The binder covers a two-part surface on a DUF1425 domain-containing protein from Myxococcia: a helix near the start of the chain, and a set of strands with their adjoining loops. No binding has been measured, and every structure and outcome described here is a computed prediction.

Target sequence: MKLRLVFLIAISMTAGCNALADYALVGSAYVPAAHGEIEIEKIDRQQILVTVILDHLVPAEKVELGLTHYIVWFSAPGELPVRQQALEYDAEAQTGRASIPTSLREFELQITAEKGDTPNQPSDLVVASQQIREK

Starting binder, a 66-residue minibinder with two helices: SSRQKVIDNAIPFLALKADYEANRDDYSKAEQKAIEDELFKMEHRVELAIVLWLQDEARRAATGEQ

Backbone model:
């Protein structure tokens, strides 16, 4: 068993020491048990890959009846939020995941609970947020 | 090169994926979650590397006609 975990770690190290930073995600009052991370990885000179993992995340309908999705939004400074992706939700693990390439380096990441996966603007139900600043 | 980046990301992803699929039940629940998180990250690195490689190929085809 321990040899397989060591193998997993070794593969990750050889595949890429590309991570620039990790940021914490802490659930808001809407999802107080939720916590996780944002991992930033450099892809090339212009793009980063933003990976969100949010654990202990209740299904969206537990936040409010009728809600079905958690949506990730990025807001560059002074700009309106732009929809990026719904979290891929695993109900058995209670884990939401997303992986989003972007050319932004300074932005607010917000996750909101929503009635669908194509809202034009974020709801008021912010379940987590974080300020991202990378050079 | 962009082609080499696809290879460099794909080999470790496929190796871990194959190990996990064959041996999933041998891992604890905590280990399963950690491996699944890592496979999610690796898969998306591979997908992005492929997109970037294909964009490079399209650009080379357009430039090579000049």

Each candidate is made from the incumbent, the best design so far, and compared with it.

## Candidate 1: positions 1, 26 and 38

With aspartate in place of Ser1, serine in place of Asp26 and lysine in place of Glu38, the predicted effect is negative. The binder's Asp26 packs against target Met1 and forms a salt bridge with target Arg4, while serine keeps neither contact. Binder Glu38 hydrogen-bonds to target Ser12, whereas lysine only grazes target Ala15. Position 1 has no lasting contact either way. Either polar loss could be responsible, and the starting design remains the incumbent.

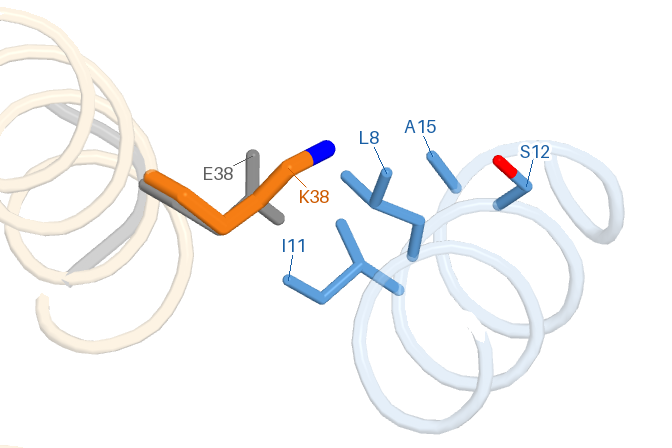
Lysine in place of binder Glu38, with target Leu8, Ile11, Ser12 and Ala15; close-ups show the old side chain in gray, the new one in orange and target residues in blue. These views use one predicted model apiece and draw its polar contacts as dashes; some don't hold up in repeat predictions, and the text doesn't count them.

## Candidate 2: positions 33, 38 and 52

Glutamine in place of Lys33, aspartate in place of Glu38 and isoleucine in place of Leu52 are together predicted to be very damaging, leaving no reliable binding arrangement. Glutamine lacks the charge that pairs binder Lys33 with target Asp55, and aspartate may be too short to reach target Ser12. Binder Leu52 only brushes target Ile43, Asp44 and Gln47. The blame cannot be divided, and all three mutations are dropped.

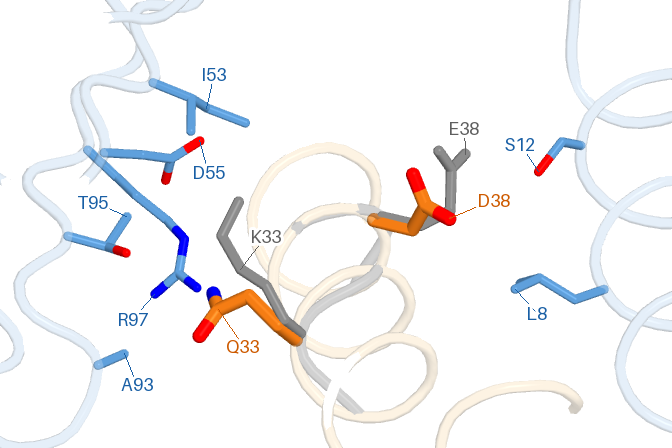
Aspartate at binder position 38 and glutamine at 33, overlaid on the earlier design's pose, with target residues including Ser12 and Asp55.

## Candidate 3: position 41

Glycine in place of Lys41 is predicted to destabilize the complex severely. In the incumbent, this second-helix lysine forms salt bridges with target Glu37 and Glu39 and packs against target Glu39 and Thr51. Glycine removes both the charge and the packing surface, and may also loosen the helix. The variant cannot be placed on the target with confidence, so lysine stays.

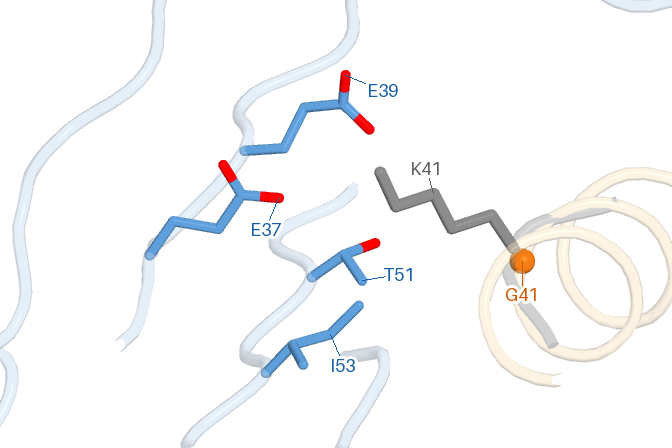
Glycine in place of binder Lys41, overlaid on the earlier design's pose, with target Glu37, Glu39, Thr51 and Ile53.

## Candidate 4: position 27

Histidine in place of Tyr27 has a strongly negative predicted effect. The tyrosine sits in the loop between the binder's helices and rests against target Arg4. A smaller, more polar ring may cover the arginine less well or support the loop differently, though no dependable pose emerges to show which. The incumbent keeps tyrosine.

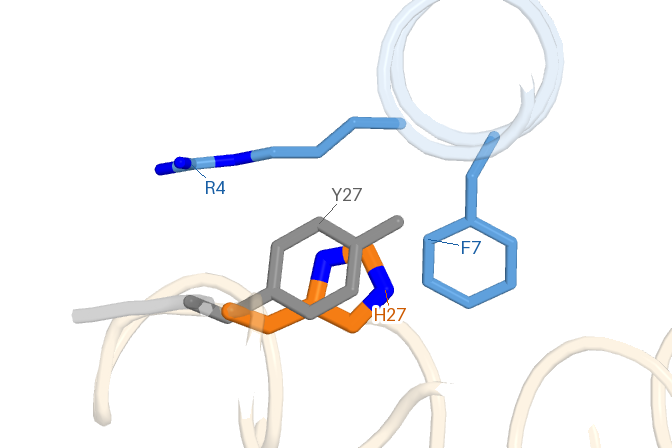
Histidine in place of binder Tyr27, with target Arg4 and Phe7.

## Candidate 5: positions 5, 19 and 29

Arginine in place of Lys5, glutamate in place of Asp19 and proline in place of Lys29 are jointly predicted to be advantageous. On the binder's first helix, Lys5 merely skims target Ile43, but arginine hydrogen-bonds to that residue's backbone. Binder position 19 trades a faint contact with target Arg4 for one with target Leu3. Binder position 29 gives up a glancing contact with target Glu92, although proline often suits the start of a helix, where it sits here.

The new hydrogen bond is a plausible source of the gain, but no mutation is tested alone. All three pass into the new incumbent.

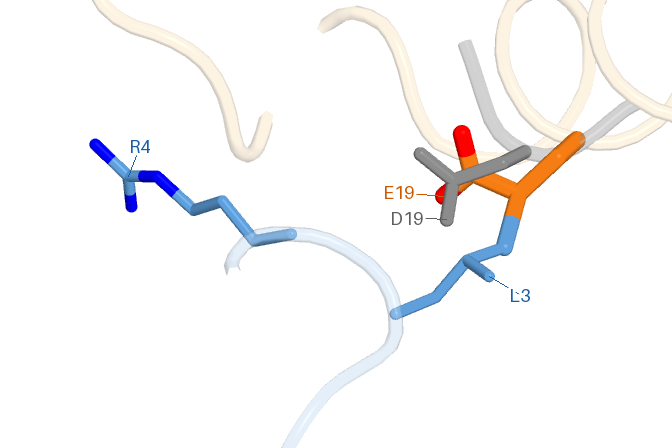
Glutamate in place of binder Asp19, with target Leu3 and Arg4.

## Candidate 6: position 26

Glutamate in place of Asp26 is predicted to be harmless, with no clear benefit. In this incumbent the aspartate is only in marginal contact with target Arg4, and glutamate is similarly marginal against target Lys2 and Arg4. Both offer a negative charge near these basic residues, which may explain the tie. Aspartate is retained.

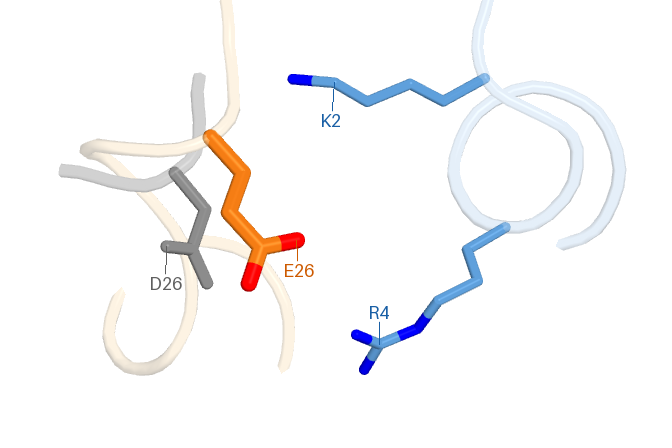
Glutamate in place of binder Asp26, with target Lys2 and Arg4.

## Candidate 7: position 44

For glycine in place of His44, the predicted effect is positive. Histidine packs against target Ser99, while glycine makes only light contact with target Leu49 and Ser99. The binder's Phe40 also loses its packing on target Glu88. These thinner contacts do not explain the gain, though removing a side chain might let the second helix settle more comfortably on the strands. Glycine joins the incumbent.

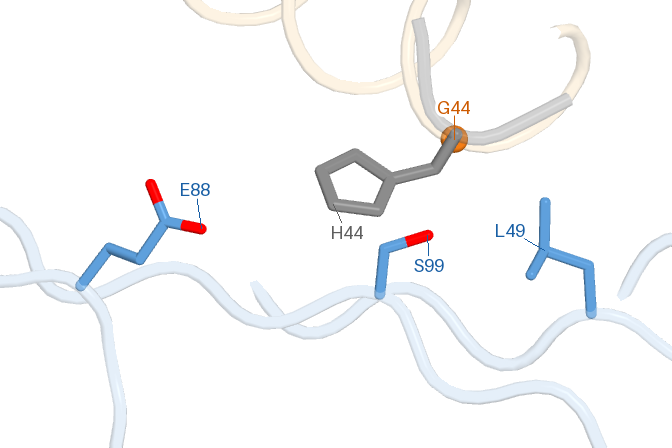
Glycine in place of binder His44, with target Leu49, Glu88 and Ser99.

## Candidate 8: position 44

Leucine in place of the new Gly44 is predicted to be very harmful. Glycine lies just against target Leu49 and Ser99, and with leucine there the complex has no convincing arrangement. Since histidine is accommodated but does less well than glycine, the likely reading is a tight space that admits a flat ring more readily than a branched side chain. Glycine stays.

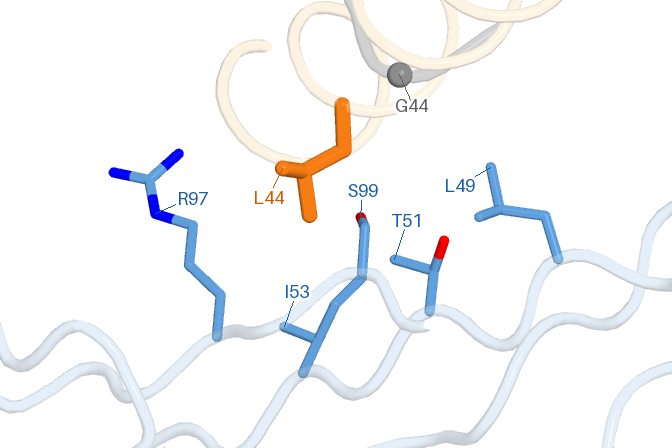
Leucine in place of binder Gly44, with target Leu49, Thr51, Ile53, Arg97 and Ser99.

## Candidate 9: position 45

Leucine in place of Arg45 is predicted to destabilize the complex greatly. The arginine packs against target Thr14 and Glu41 and forms a salt bridge with the latter, so it touches both parts of the site. Leucine is shorter and cannot pair with a carboxylate, which probably explains why the modelled pose becomes uncertain. The mutation is discarded.

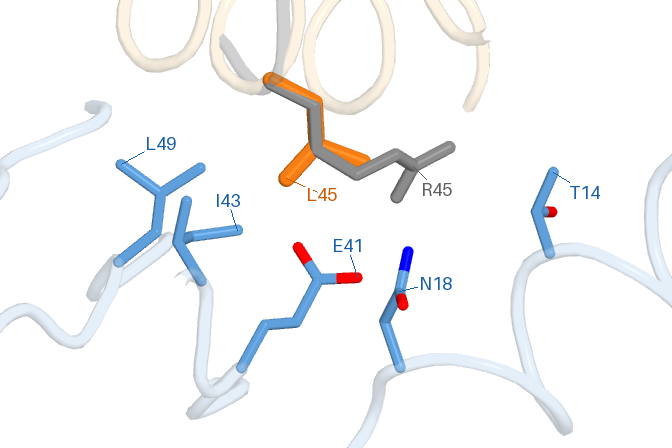
Leucine in place of binder Arg45, overlaid on the earlier design's pose, with target Thr14, Asn18, Glu41, Ile43 and Leu49.

## Candidate 10: position 31

With serine in place of Glu31, the predicted effect is sharply negative. In the incumbent, this glutamate near the start of the second helix forms a salt bridge with target Arg4. Serine has neither its reach nor its charge, and no trustworthy pose remains, suggesting that the pairing helps locate the target's helix. Glutamate is kept.

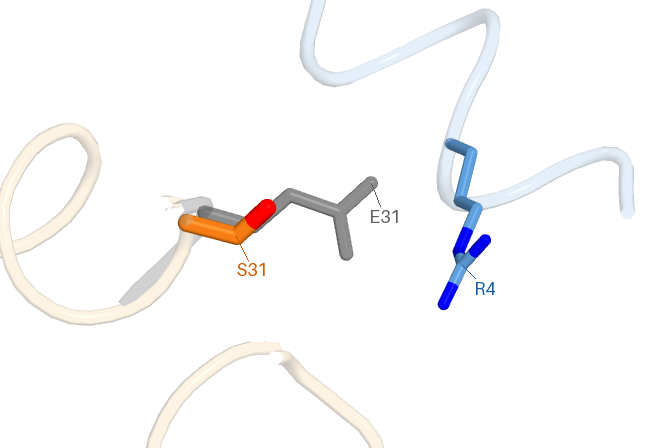
Serine in place of binder Glu31, overlaid on the earlier design's pose, with target Arg4.

## Candidate 11: positions 37, 45 and 48

Combining threonine in place of Asp37, lysine in place of Arg45 and methionine in place of Leu48 is predicted to be highly damaging. Threonine cannot reproduce the salt bridge from binder Asp37 to target Arg97. Lysine keeps a positive charge for target Glu41 but has less reach than arginine. Methionine changes the shape that binder Leu48 presents to target Ile43, Leu49 and Pro101. With no reliable pose, the individual costs are unknown, and none of these mutations is carried forward.

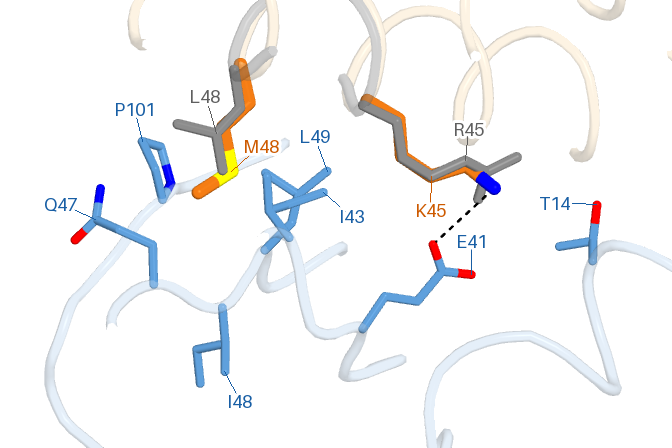
Lysine at binder position 45 and methionine at 48, with target residues including Glu41, Ile43, Leu49 and Pro101.

## Candidate 12: position 37

On its own, glutamine in place of Asp37 is predicted to be severely harmful. The aspartate packs against target Ile53 and pairs with target Arg97, while lying close to the like charge of target Asp55. A neutral side chain would ease that repulsion, yet the binder no longer docks convincingly. The salt bridge, or aspartate's compact fit, apparently matters more, and Asp37 stays.

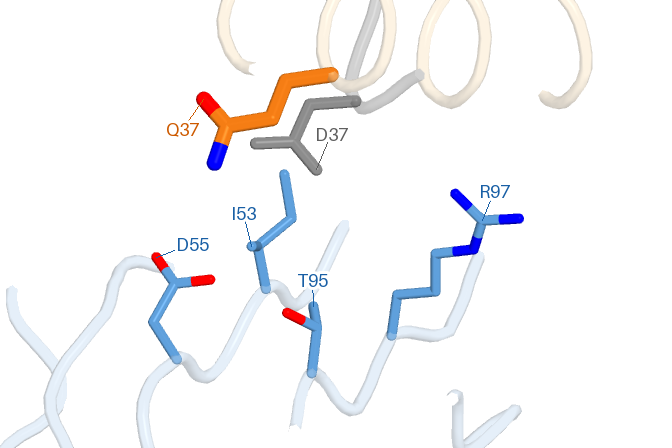
Glutamine in place of binder Asp37, with target Ile53, Asp55, Thr95 and Arg97.

## Candidate 13: positions 27, 35 and 52

Isoleucine in place of Tyr27, threonine in place of Ile35 and glutamate in place of Leu52 have a large negative predicted effect as a set. Binder position 27 loses its light contact with target Leu3 and Arg4. Binder Ile35 packs on target Phe7, whereas threonine only grazes target Leu8. Glutamate at 52 brings a like charge close to target Asp44.

The binder also shifts, losing Glu19's packing on target Leu3, Lys33's packing on target Thr95 and Glu38's hydrogen bond to target Thr14. Weaker nonpolar contact and added repulsion could both contribute. The incumbent stands.

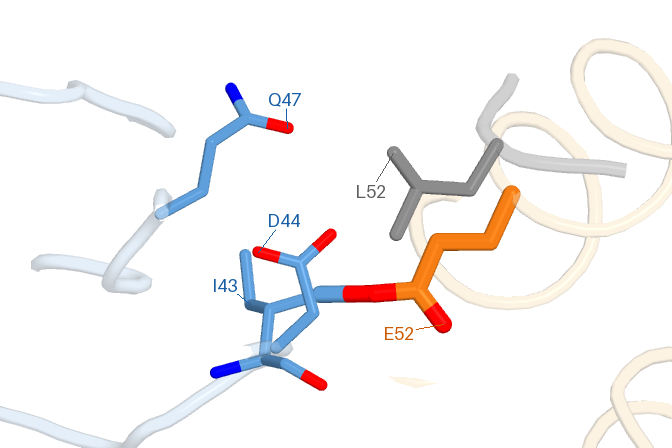
Glutamate in place of binder Leu52, with target Ile43, Asp44 and Gln47.

## Candidate 14: position 33

Phenylalanine in place of Lys33 is predicted to destabilize the complex markedly. Lysine forms a salt bridge with target Asp55 and packs against target Thr95. An aromatic ring offers packing surface but no charge, and the variant's placement is unreliable. Together with the earlier glutamine variant, this suggests a need for positive charge here. Lysine remains.

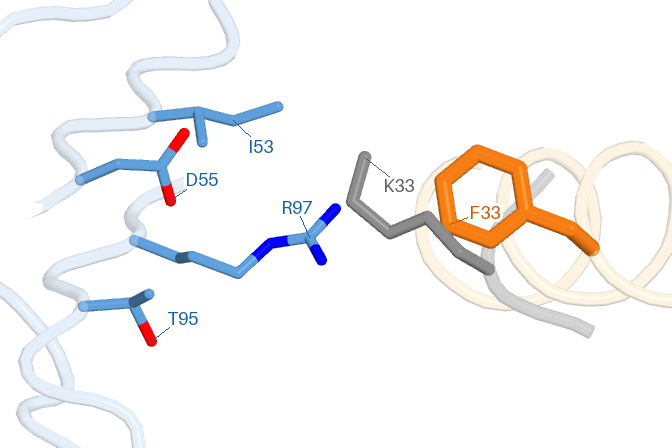
Phenylalanine in place of binder Lys33, with target Ile53, Asp55, Thr95 and Arg97.

## Candidate 15: position 49

Leucine in place of Ala49 is predicted to be helpful. Alanine has no persistent contact with the target, and leucine just reaches target Ile43. The pose shifts as well: on the binder's first helix, Leu16 now packs on target Leu8, Glu19 forms a salt bridge with target Arg4, and Asn23 packs against that same arginine. In exchange, binder Glu19, Lys33 and Glu38 lose their respective contacts with target Leu3, Thr95 and Thr14.

The benefit may owe more to this repositioning than to leucine's own modest contact. This candidate becomes the incumbent.

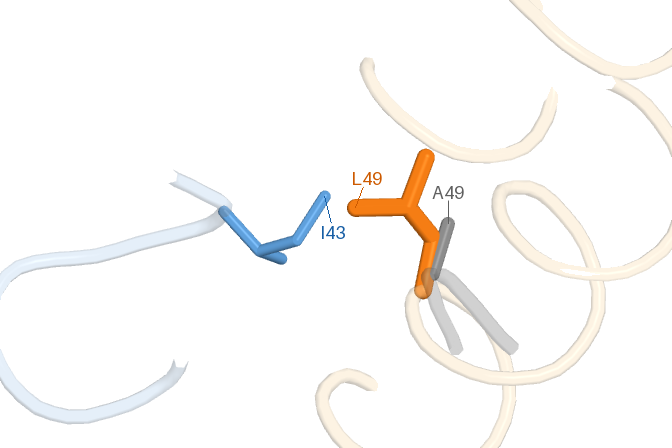
Leucine in place of binder Ala49, with target Ile43.

## Candidate 16: position 60

Glutamine in place of Arg60 is predicted to be tolerated, leaving the design about level. Neither side chain, far along the second helix, makes sustained contact with the target. Binder Leu16 loses its packing on target Leu8, at no evident cost. The incumbent keeps arginine.

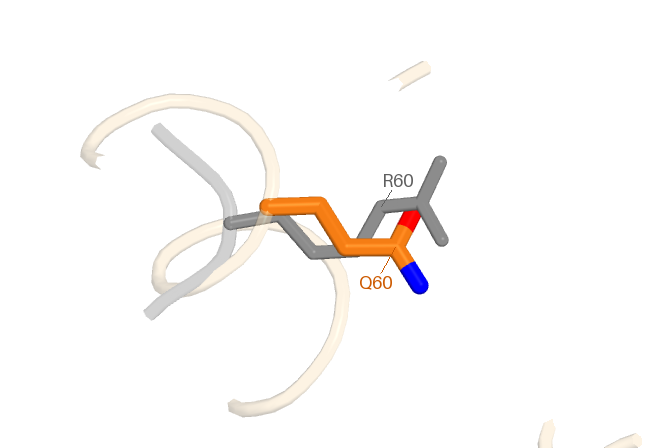
Glutamine in place of binder Arg60, with no target residue near enough to draw.

## What the predictions favor

The best design overall is candidate 15, which carries Arg5, Glu19, Pro29, Gly44 and Leu49. It is predicted to be far better than the starting binder, and its interface is modelled with confidence.

Final sequence: SSRQRVIDNAIPFLALKAEYEANRDDYSPAEQKAIEDELFKMEGRVELLIVLWLQDEARRAATGEQ

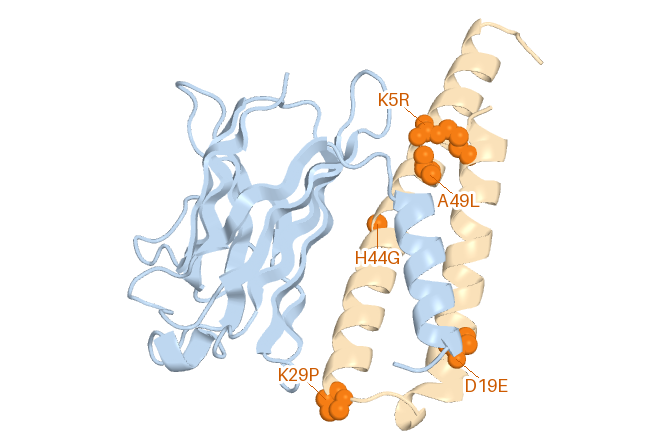
The whole final complex, with the target in pale blue, the binder in pale orange and side chains that differ from the start as orange spheres.

Against the target's strands, the predictions favor matched charges along the binder's second helix: Lys33 for target Asp55, Asp37 for target Arg97, Lys41 for target Glu37 and Glu39, and Arg45 for target Glu41. A neutral replacement at any one of these is predicted to be very damaging.

Nonpolar side chains complete that face. Binder Phe40, never varied, lies across target Thr51, Glu88, Arg97, Ala98 and Ser99, and binder Leu48 covers target Ile43, Leu49 and Pro101. Glycine does best of the residues tried at binder position 44, and leucine is preferred to alanine at 49. Binder Arg5 reaches the backbone of target Ile43, though its separate value is untested.

On the target's helix, Arg4 calls for acidic partners, supplied in the final model by binder Glu19 and Asp26. Binder Glu31 and Tyr27 also appear worth keeping, although neither is a main contact in that pose. Binder Leu16 and Ile35 provide nonpolar cover for target Leu8 and Leu5, respectively.

The predictions argue against removing the paired charges, putting leucine at binder position 44 or histidine at 27 and, less certainly, placing an acid at 52 beside target Asp44.